Student: The target is serine acetyltransferase from Enterobacterales.

Target sequence: MLKNIGHVWREVKAAGSIKAKLVILLFRLSTIYQSSNALLKIISIPFVVLNKVINEWLFCVEIPHRTQIGFGLKIYHPHCIVVNSDVIIGANCTLRQGVTIGSVINREGHTTKSPVLGNQVELGANAILLGDITLGDNVKVGAGTVVTKSLAAGKVVVGYGARELN

Starting minibinder: GKREKLLDEGEELFGEIGQKAIDAALSSSPEERAKWITFFLLFIISQFLSDDELPAFMEFAKQFV

Folding the sequences together gives this model.
């Protein structure tokens, strides 16, 4: 029988650096705050604080404790990452440095829904996902690519390549 | 491959030990509550062992299941 604790152990073990291990562990411990068990919720409060102070403020990795992320998360070079709290990310996804996943402000001044990602989505360095969009399973987003439209499962997208001027 | 099998085994083992430690921490027994300290140490130590060292440590850790 697989338990959430075992999933966390595997996720942290597989992480390639101590910084990545700490980022993932503090995030996962902070998510316990969403438990219906009052004792677990109270025990998790220090980790909600550490997810803010260590991950967000010190390491510049902003993944709020309420964010729904499936297990098997891989973060390569965990710095300058921003994920909105209402983003949903499936299992076995990969984030790299500089990734931004968030909503947009519409013309009426209201925030749209944030992106929903399936399983095994791979985000290249500085990939930007914006707005009410869905990325299907196994989507790969190239480095520096801005995605503002939904992508079907299995798609590989890249941004505009280098352009020669004069 | 060999690494994925090792991770599968570790996930199951430390998940089982960890769940028992959490269940014990939520119980009223003081002896059972101390088990979360043991699990925390097992978790941390296992994270810094190489793939060659980890199997022997997991065999040792089985006594805490």
């Amino acid at each position: 029988m697989l338990k959430n604790i075992g999933h966390v152990w595997r996720e942290v073990k597989a992480a390639g650096s101590i910084k990545a291990k700490l980022v993932i562990l503090l995030f996962r411990l902070s998510t316990i705050y969403q438990s219906s068990n009052a004792l677990l919720k109270i025990i998790s409060i220090p980790f909600v604080v550490l997810n803010k102070v260590i991950n967000e403020w010190l390491f510049c990795v902003e993944i709020p404790h309420r964010t729904q992320i499936g297990f098997g998360l891989k973060i390569y070079h965990p710095h300058c990452i921003v994920v909105n709290s209402d983003v949903i990310i499936g299992a076995n996804c990969t984030l790299r440095q500089g990734v931004t996943i968030g909503s947009v402000i519409n013309r009426e001044g209201h925030t749209t829904k944030s992106p929903v990602l399936g399983n095994q989505v791979e985000l290249g360095a500085n990939a930007i996902l914006l707005g009410d969009i869905t990325l299907g399973d196994n989507v790969k987003v190239g480095a520096g690519t801005v995605v503002t439209k939904s992508l079907a499962a299995g798609k590989v997208v890249v941004g505009y390549g280098a352009r020669e001027l004069n | 491959g060999k690494r994925e099998k090792l991770l599968d085994e570790g996930e199951e083992l430390f998940g089982e030990i960890g769940q028992k430690a959490i269940d014990a921490a939520l119980s009223s027994s003081p002896e059972e509550r101390a088990k979360w300290i043991t699990f925390f140490l097992l978790f941390i130590i296992s994270q810094f062992l190489s793939d060659d060292e980890l199997p022997a440590f997991m065999e040792f850790a089985k006594q805490f299941v």

All structures and binding changes here are computed predictions, not laboratory measurements. What does the binder substitution Gln47Trp do?

Tutor: Predicted affinity rises sharply, and this mutant becomes the parent sequence. In the binder's second helix, Gln47 lies against target Val12 and Lys13 and hydrogen-bonds to the latter's backbone. Tryptophan keeps that packing, reaches target Trp9 and Leu25, and bonds to Trp9's backbone instead. It also gains a backbone hydrogen bond with target Lys21. A less polar residue may suit this largely hydrophobic patch.

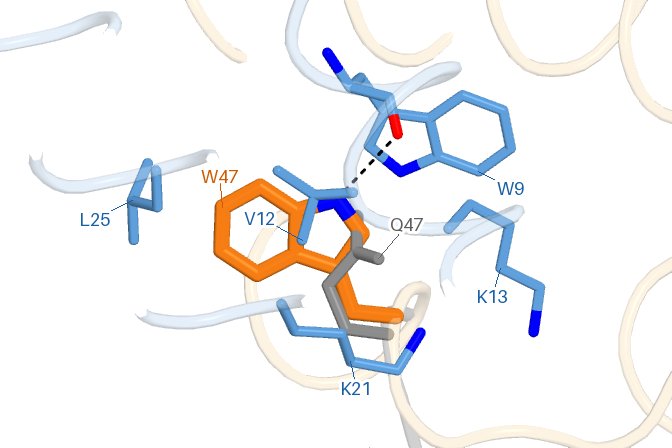
Gln47Trp, with the old side chain gray, the new one orange, and target Trp9, Val12, Lys13, Lys21 and Leu25 blue. In every panel, a dashed line is a polar contact in that particular model; the text counts only contacts that most of the models share.

Student: What about Phe14Met, in the first helix?

Tutor: It ranks far worse than the parent sequence. Both side chains rest against target Trp9, but flexible methionine probably supports that ring less well than phenylalanine does. Binder Trp47 also loses its hydrogen bond to the same residue's backbone.

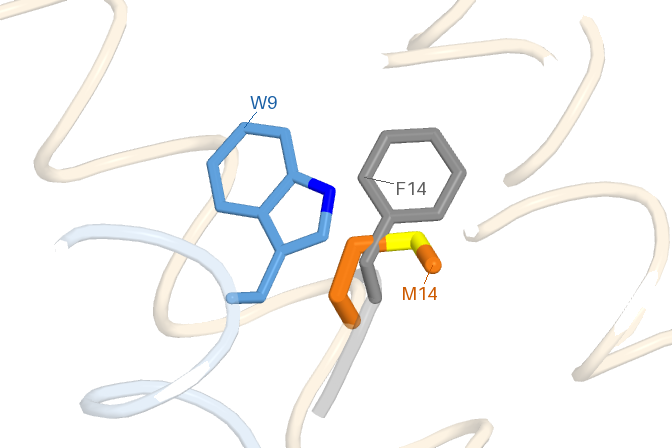
Phe14Met beside target Trp9.

Student: And Glu16Asp + Leu54Met?

Tutor: Predicted affinity falls steeply. Binder Glu16 only grazes target Leu2, and aspartate makes no lasting contact. In the third helix, methionine keeps leucine's contact with target Trp9 and adds Lys13. Binder Trp47 again loses its bond to the target backbone, which may matter, but neither substitution can be singled out.

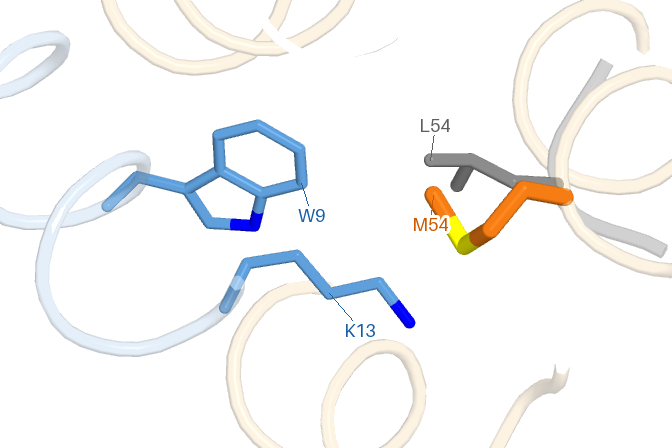
Leu54Met beside target Trp9 and Lys13.

Student: How does Gly15Ile + Gln19Met fare?

Tutor: This mutant ranks far worse, with no reliable binding pose. In the parent's first helix, Gly15 skims target Leu2, Ile5 and Gly6, while Gln19 leans on Ile5. Isoleucine may crowd that close approach, though replacing glutamine could also contribute.

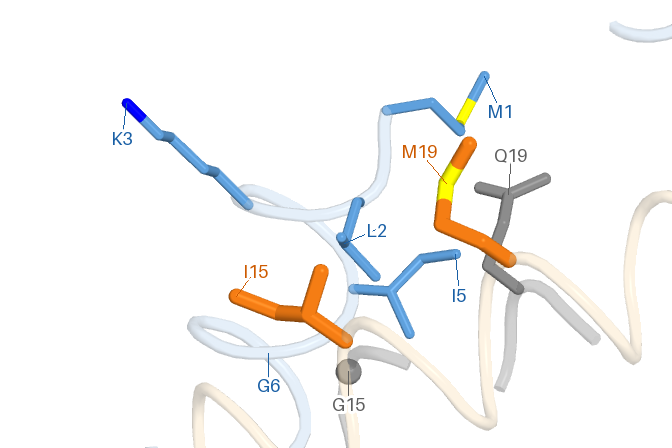
Gly15Ile + Gln19Met overlaid on the parent pose, near target Leu2, Ile5 and Gly6.

Student: What happens with Glu11Arg?

Tutor: Predicted affinity falls a long way. Binder Glu11, in the first helix, contacts target Gly6, hydrogen-bonds to His7 and forms a salt bridge with Arg10. The mutant cannot be placed confidently, plausibly because reversing the charge turns that attraction into repulsion.

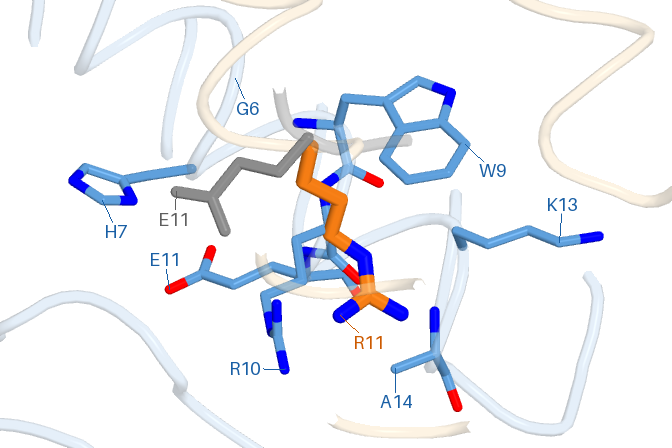
Glu11Arg overlaid on the parent pose, near target Gly6, His7 and Arg10.

Student: And Leu7Arg + Leu49Val?

Tutor: The pair ranks far worse and has no dependable pose. Binder Leu7, in the first helix, lies along target Arg10 and Lys13, while Leu49, in a binder loop, makes a backbone hydrogen bond with Lys13. Another positive charge there seems unfavorable, but valine's effect cannot be separated out.

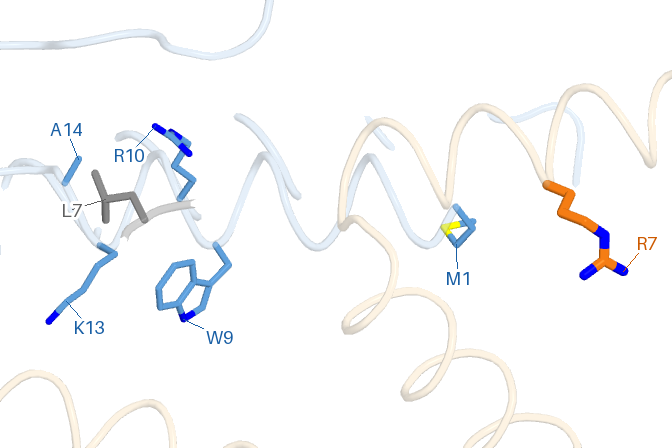
Leu7Arg overlaid on the parent pose, near target Arg10 and Lys13.

Student: What does Gly15Met + Phe43Tyr do?

Tutor: Predicted affinity falls heavily, and the binding arrangement becomes uncertain. Binder Phe43, in the second helix, sits against target Ile5 and Trp9. Tyrosine brings a polar hydroxyl to that hydrophobic contact, and methionine needs room that glycine does not. Either could be responsible.

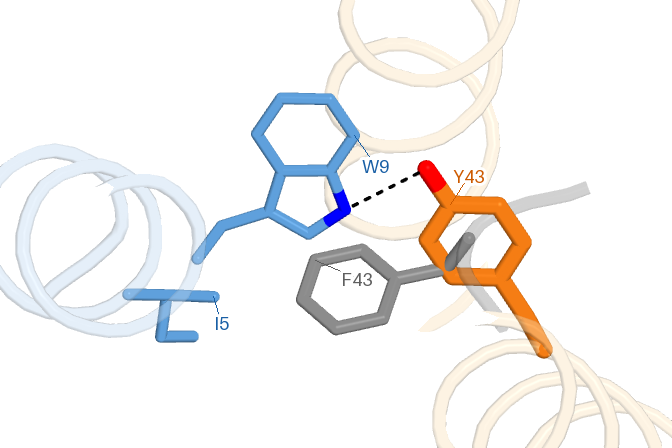
Phe43Tyr beside target Ile5 and Trp9.

Student: What about Gly1Ser + Leu7Ile?

Tutor: It ranks better, so both substitutions join Trp47 in the parent sequence. Neither glycine nor serine at the binder's tip holds a target contact. Isoleucine stays against target Arg10 but loses leucine's backbone hydrogen bond there and its contact with Lys13. Binder Glu11 gains contact with target Trp9 as binder Leu54 loses it, and binder Phe48 meets target Lys21. These mixed changes do not clearly explain the gain or assign it to either substitution.

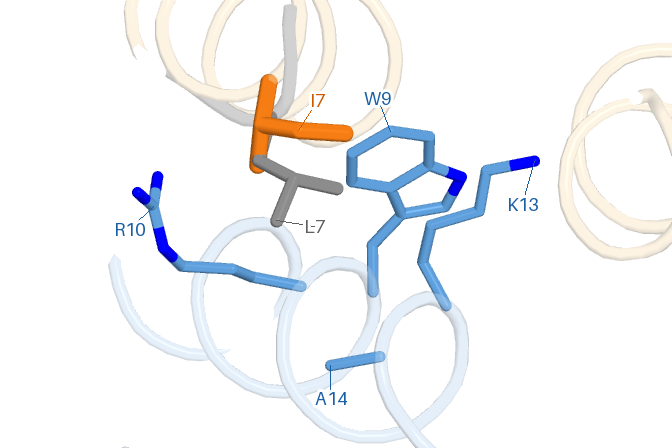
Leu7Ile near target Trp9, Arg10 and Lys13.

Student: How does Phe48His compare?

Tutor: Predicted affinity falls. Phe48, at the end of the binder's second helix, rests on target Lys21, whereas histidine merely brushes Ile18. The more polar ring probably offers poorer hydrophobic contact.

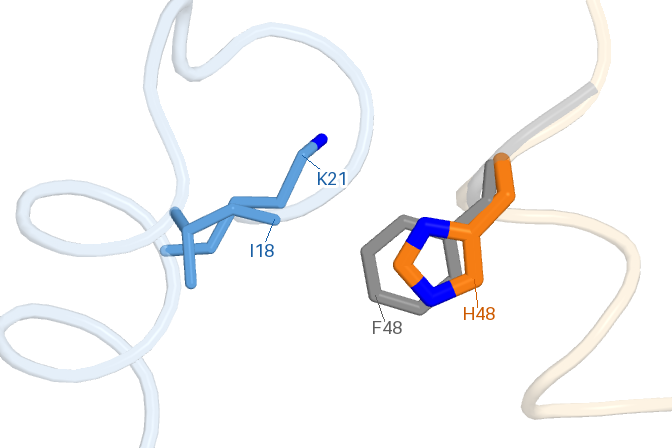
Phe48His beside target Ile18 and Lys21.

Student: And Phe14Leu?

Tutor: That ranks far worse, with no convincing pose. Leucine, like methionine, is hydrophobic, so the two results suggest that target Trp9 favors an aromatic partner here.

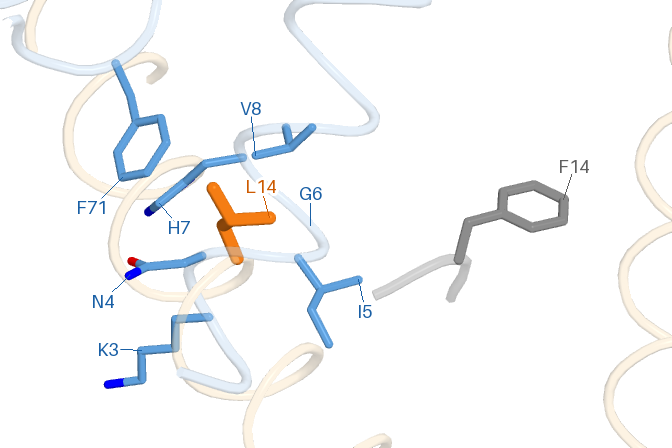
Phe14Leu overlaid on the parent pose, near target Ile5, Gly6 and His7.

Student: What happens with Ser46Gln?

Tutor: There is a large fall in predicted affinity. Ser46, in the binder's second helix, nestles against target Trp9 and hydrogen-bonds to it, while making a backbone bond with Lys13. The mutant has no reliable placement. Glutamine can also form hydrogen bonds, but may be too long for this space.

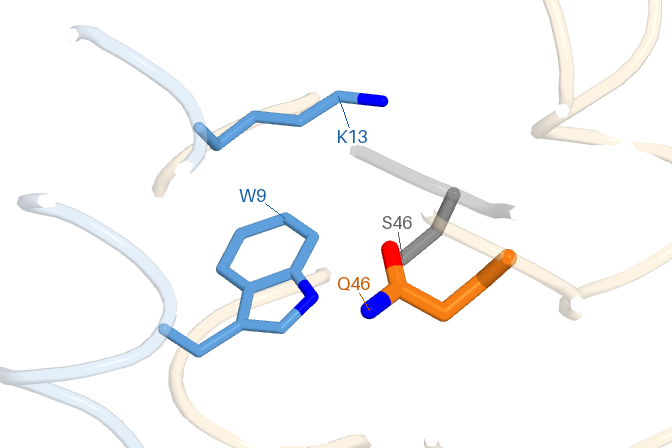
Ser46Gln beside target Trp9 and Lys13.

Student: What does Phe48Leu do?

Tutor: Predicted affinity is essentially unchanged, and the parent sequence keeps phenylalanine. Like histidine, leucine loses target Lys21 and only grazes Ile18, but binder Ile22, Leu26 and Leu54 gain contacts while Glu11 and Gln19 lose some. Hydrophobic character may matter more than a ring here.

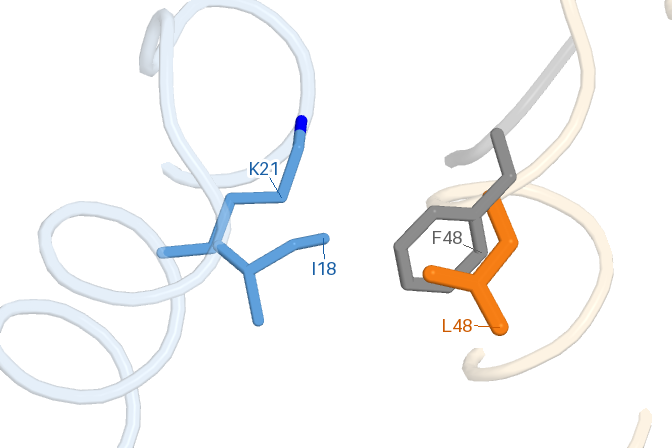
Phe48Leu beside target Ile18 and Lys21.

Student: And Glu11Arg + Phe48Gln?

Tutor: This mutant ranks far worse and cannot be positioned with confidence. It removes the glutamate paired with target Arg10 and the ring against target Lys21. Glu11Arg alone is very damaging in the earlier parent, so it could account for this, leaving glutamine's share unknown.

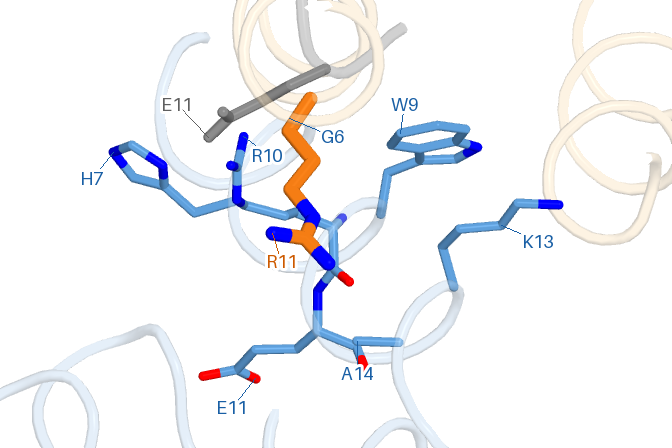
Glu11Arg overlaid on the parent pose, near target His7, Trp9 and Arg10.

Student: How does Gly10Leu + Gly15Met fare?

Tutor: Predicted affinity falls sharply, and no clear pose emerges. In the binder's first helix, Gly10 lightly touches target Trp9, and binder Gly15 skims target Ile5 and Gly6. Bulk at either position may hold the helices apart.

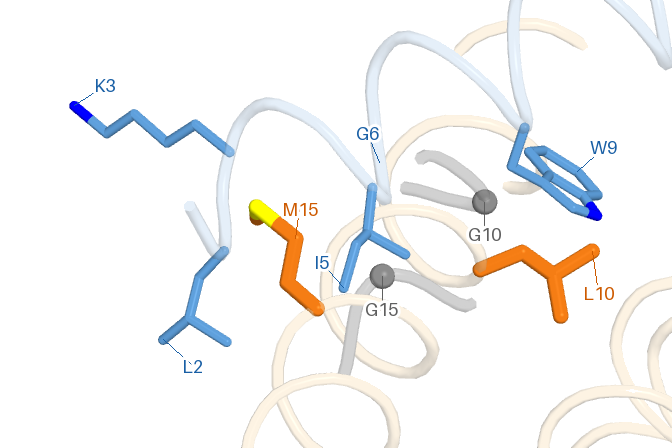
Gly10Leu + Gly15Met near target Ile5, Gly6 and Trp9.

Student: What about Gly10Glu + Phe14Lys?

Tutor: It ranks far worse, again without a trustworthy pose. Both substitutions put charges where the parent meets target Trp9. Losing binder Phe14 could suffice, judging by its other replacements, though glutamate may add to the cost.

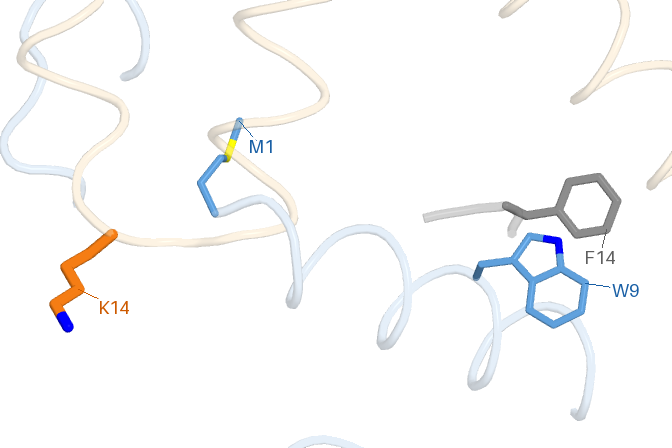
Phe14Lys overlaid on the parent pose, near target Met1 and Trp9.

Student: And Trp47Ala?

Tutor: Predicted affinity rises, and alanine enters the parent sequence. It gives up tryptophan's contacts with target Trp9, Lys13 and Leu25, but keeps Val12 and the backbone hydrogen bond with Lys21. Binder Leu26 now reaches target Leu40, and binder Phe40 reaches target Leu29. A small side chain may let neighboring surfaces settle together, so tryptophan's advantage over glutamine probably does not come from bulk alone.

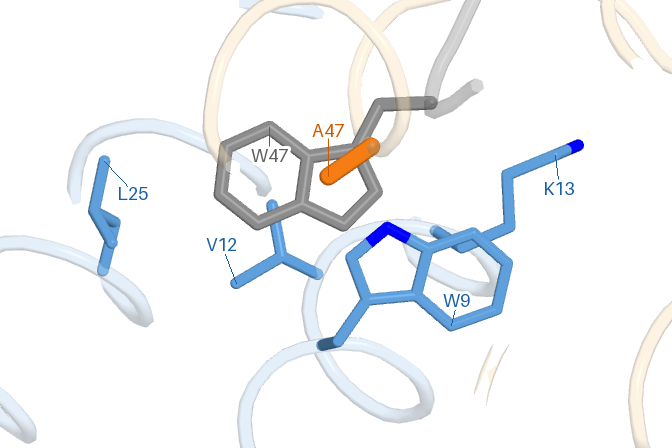
Trp47Ala beside target Trp9, Val12, Lys13 and Leu25.

Student: Which design ranks best overall?

Tutor: The one carrying Gly1Ser + Leu7Ile + Gln47Ala relative to the start. It ranks far better than the starting design, and its interface is confidently predicted.

Final sequence: SKREKLIDEGEELFGEIGQKAIDAALSSSPEERAKWITFFLLFIISAFLSDDELPAFMEFAKQFV

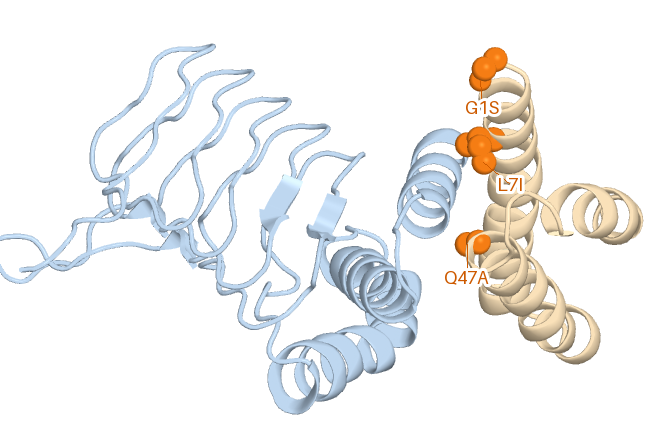
The final complex, with the target pale blue, the binder pale orange and side chains that differ from the start as orange spheres.

Student: What does this target want from a binder?

Tutor: The predictions favor a close fit around target Trp9, with aromatic Phe14 and small, hydrogen-bonding Ser46 on the binder, alongside Phe43. Target Arg10 pairs with the binder's acidic Glu11 and Asp8, the latter never varied, while binder Ile7 lies alongside.

Near target Val12 and Lys21, they favor nonpolar binder residues: alanine over tryptophan over glutamine at 47, and phenylalanine or leucine at 48.

They argue against a positive charge at binder position 11, losing the ring at 14, lengthening 46 and a polar residue at 48. Arginine at 7 and larger residues replacing the glycines at 10 and 15 also look unfavorable, though that evidence comes only from paired substitutions.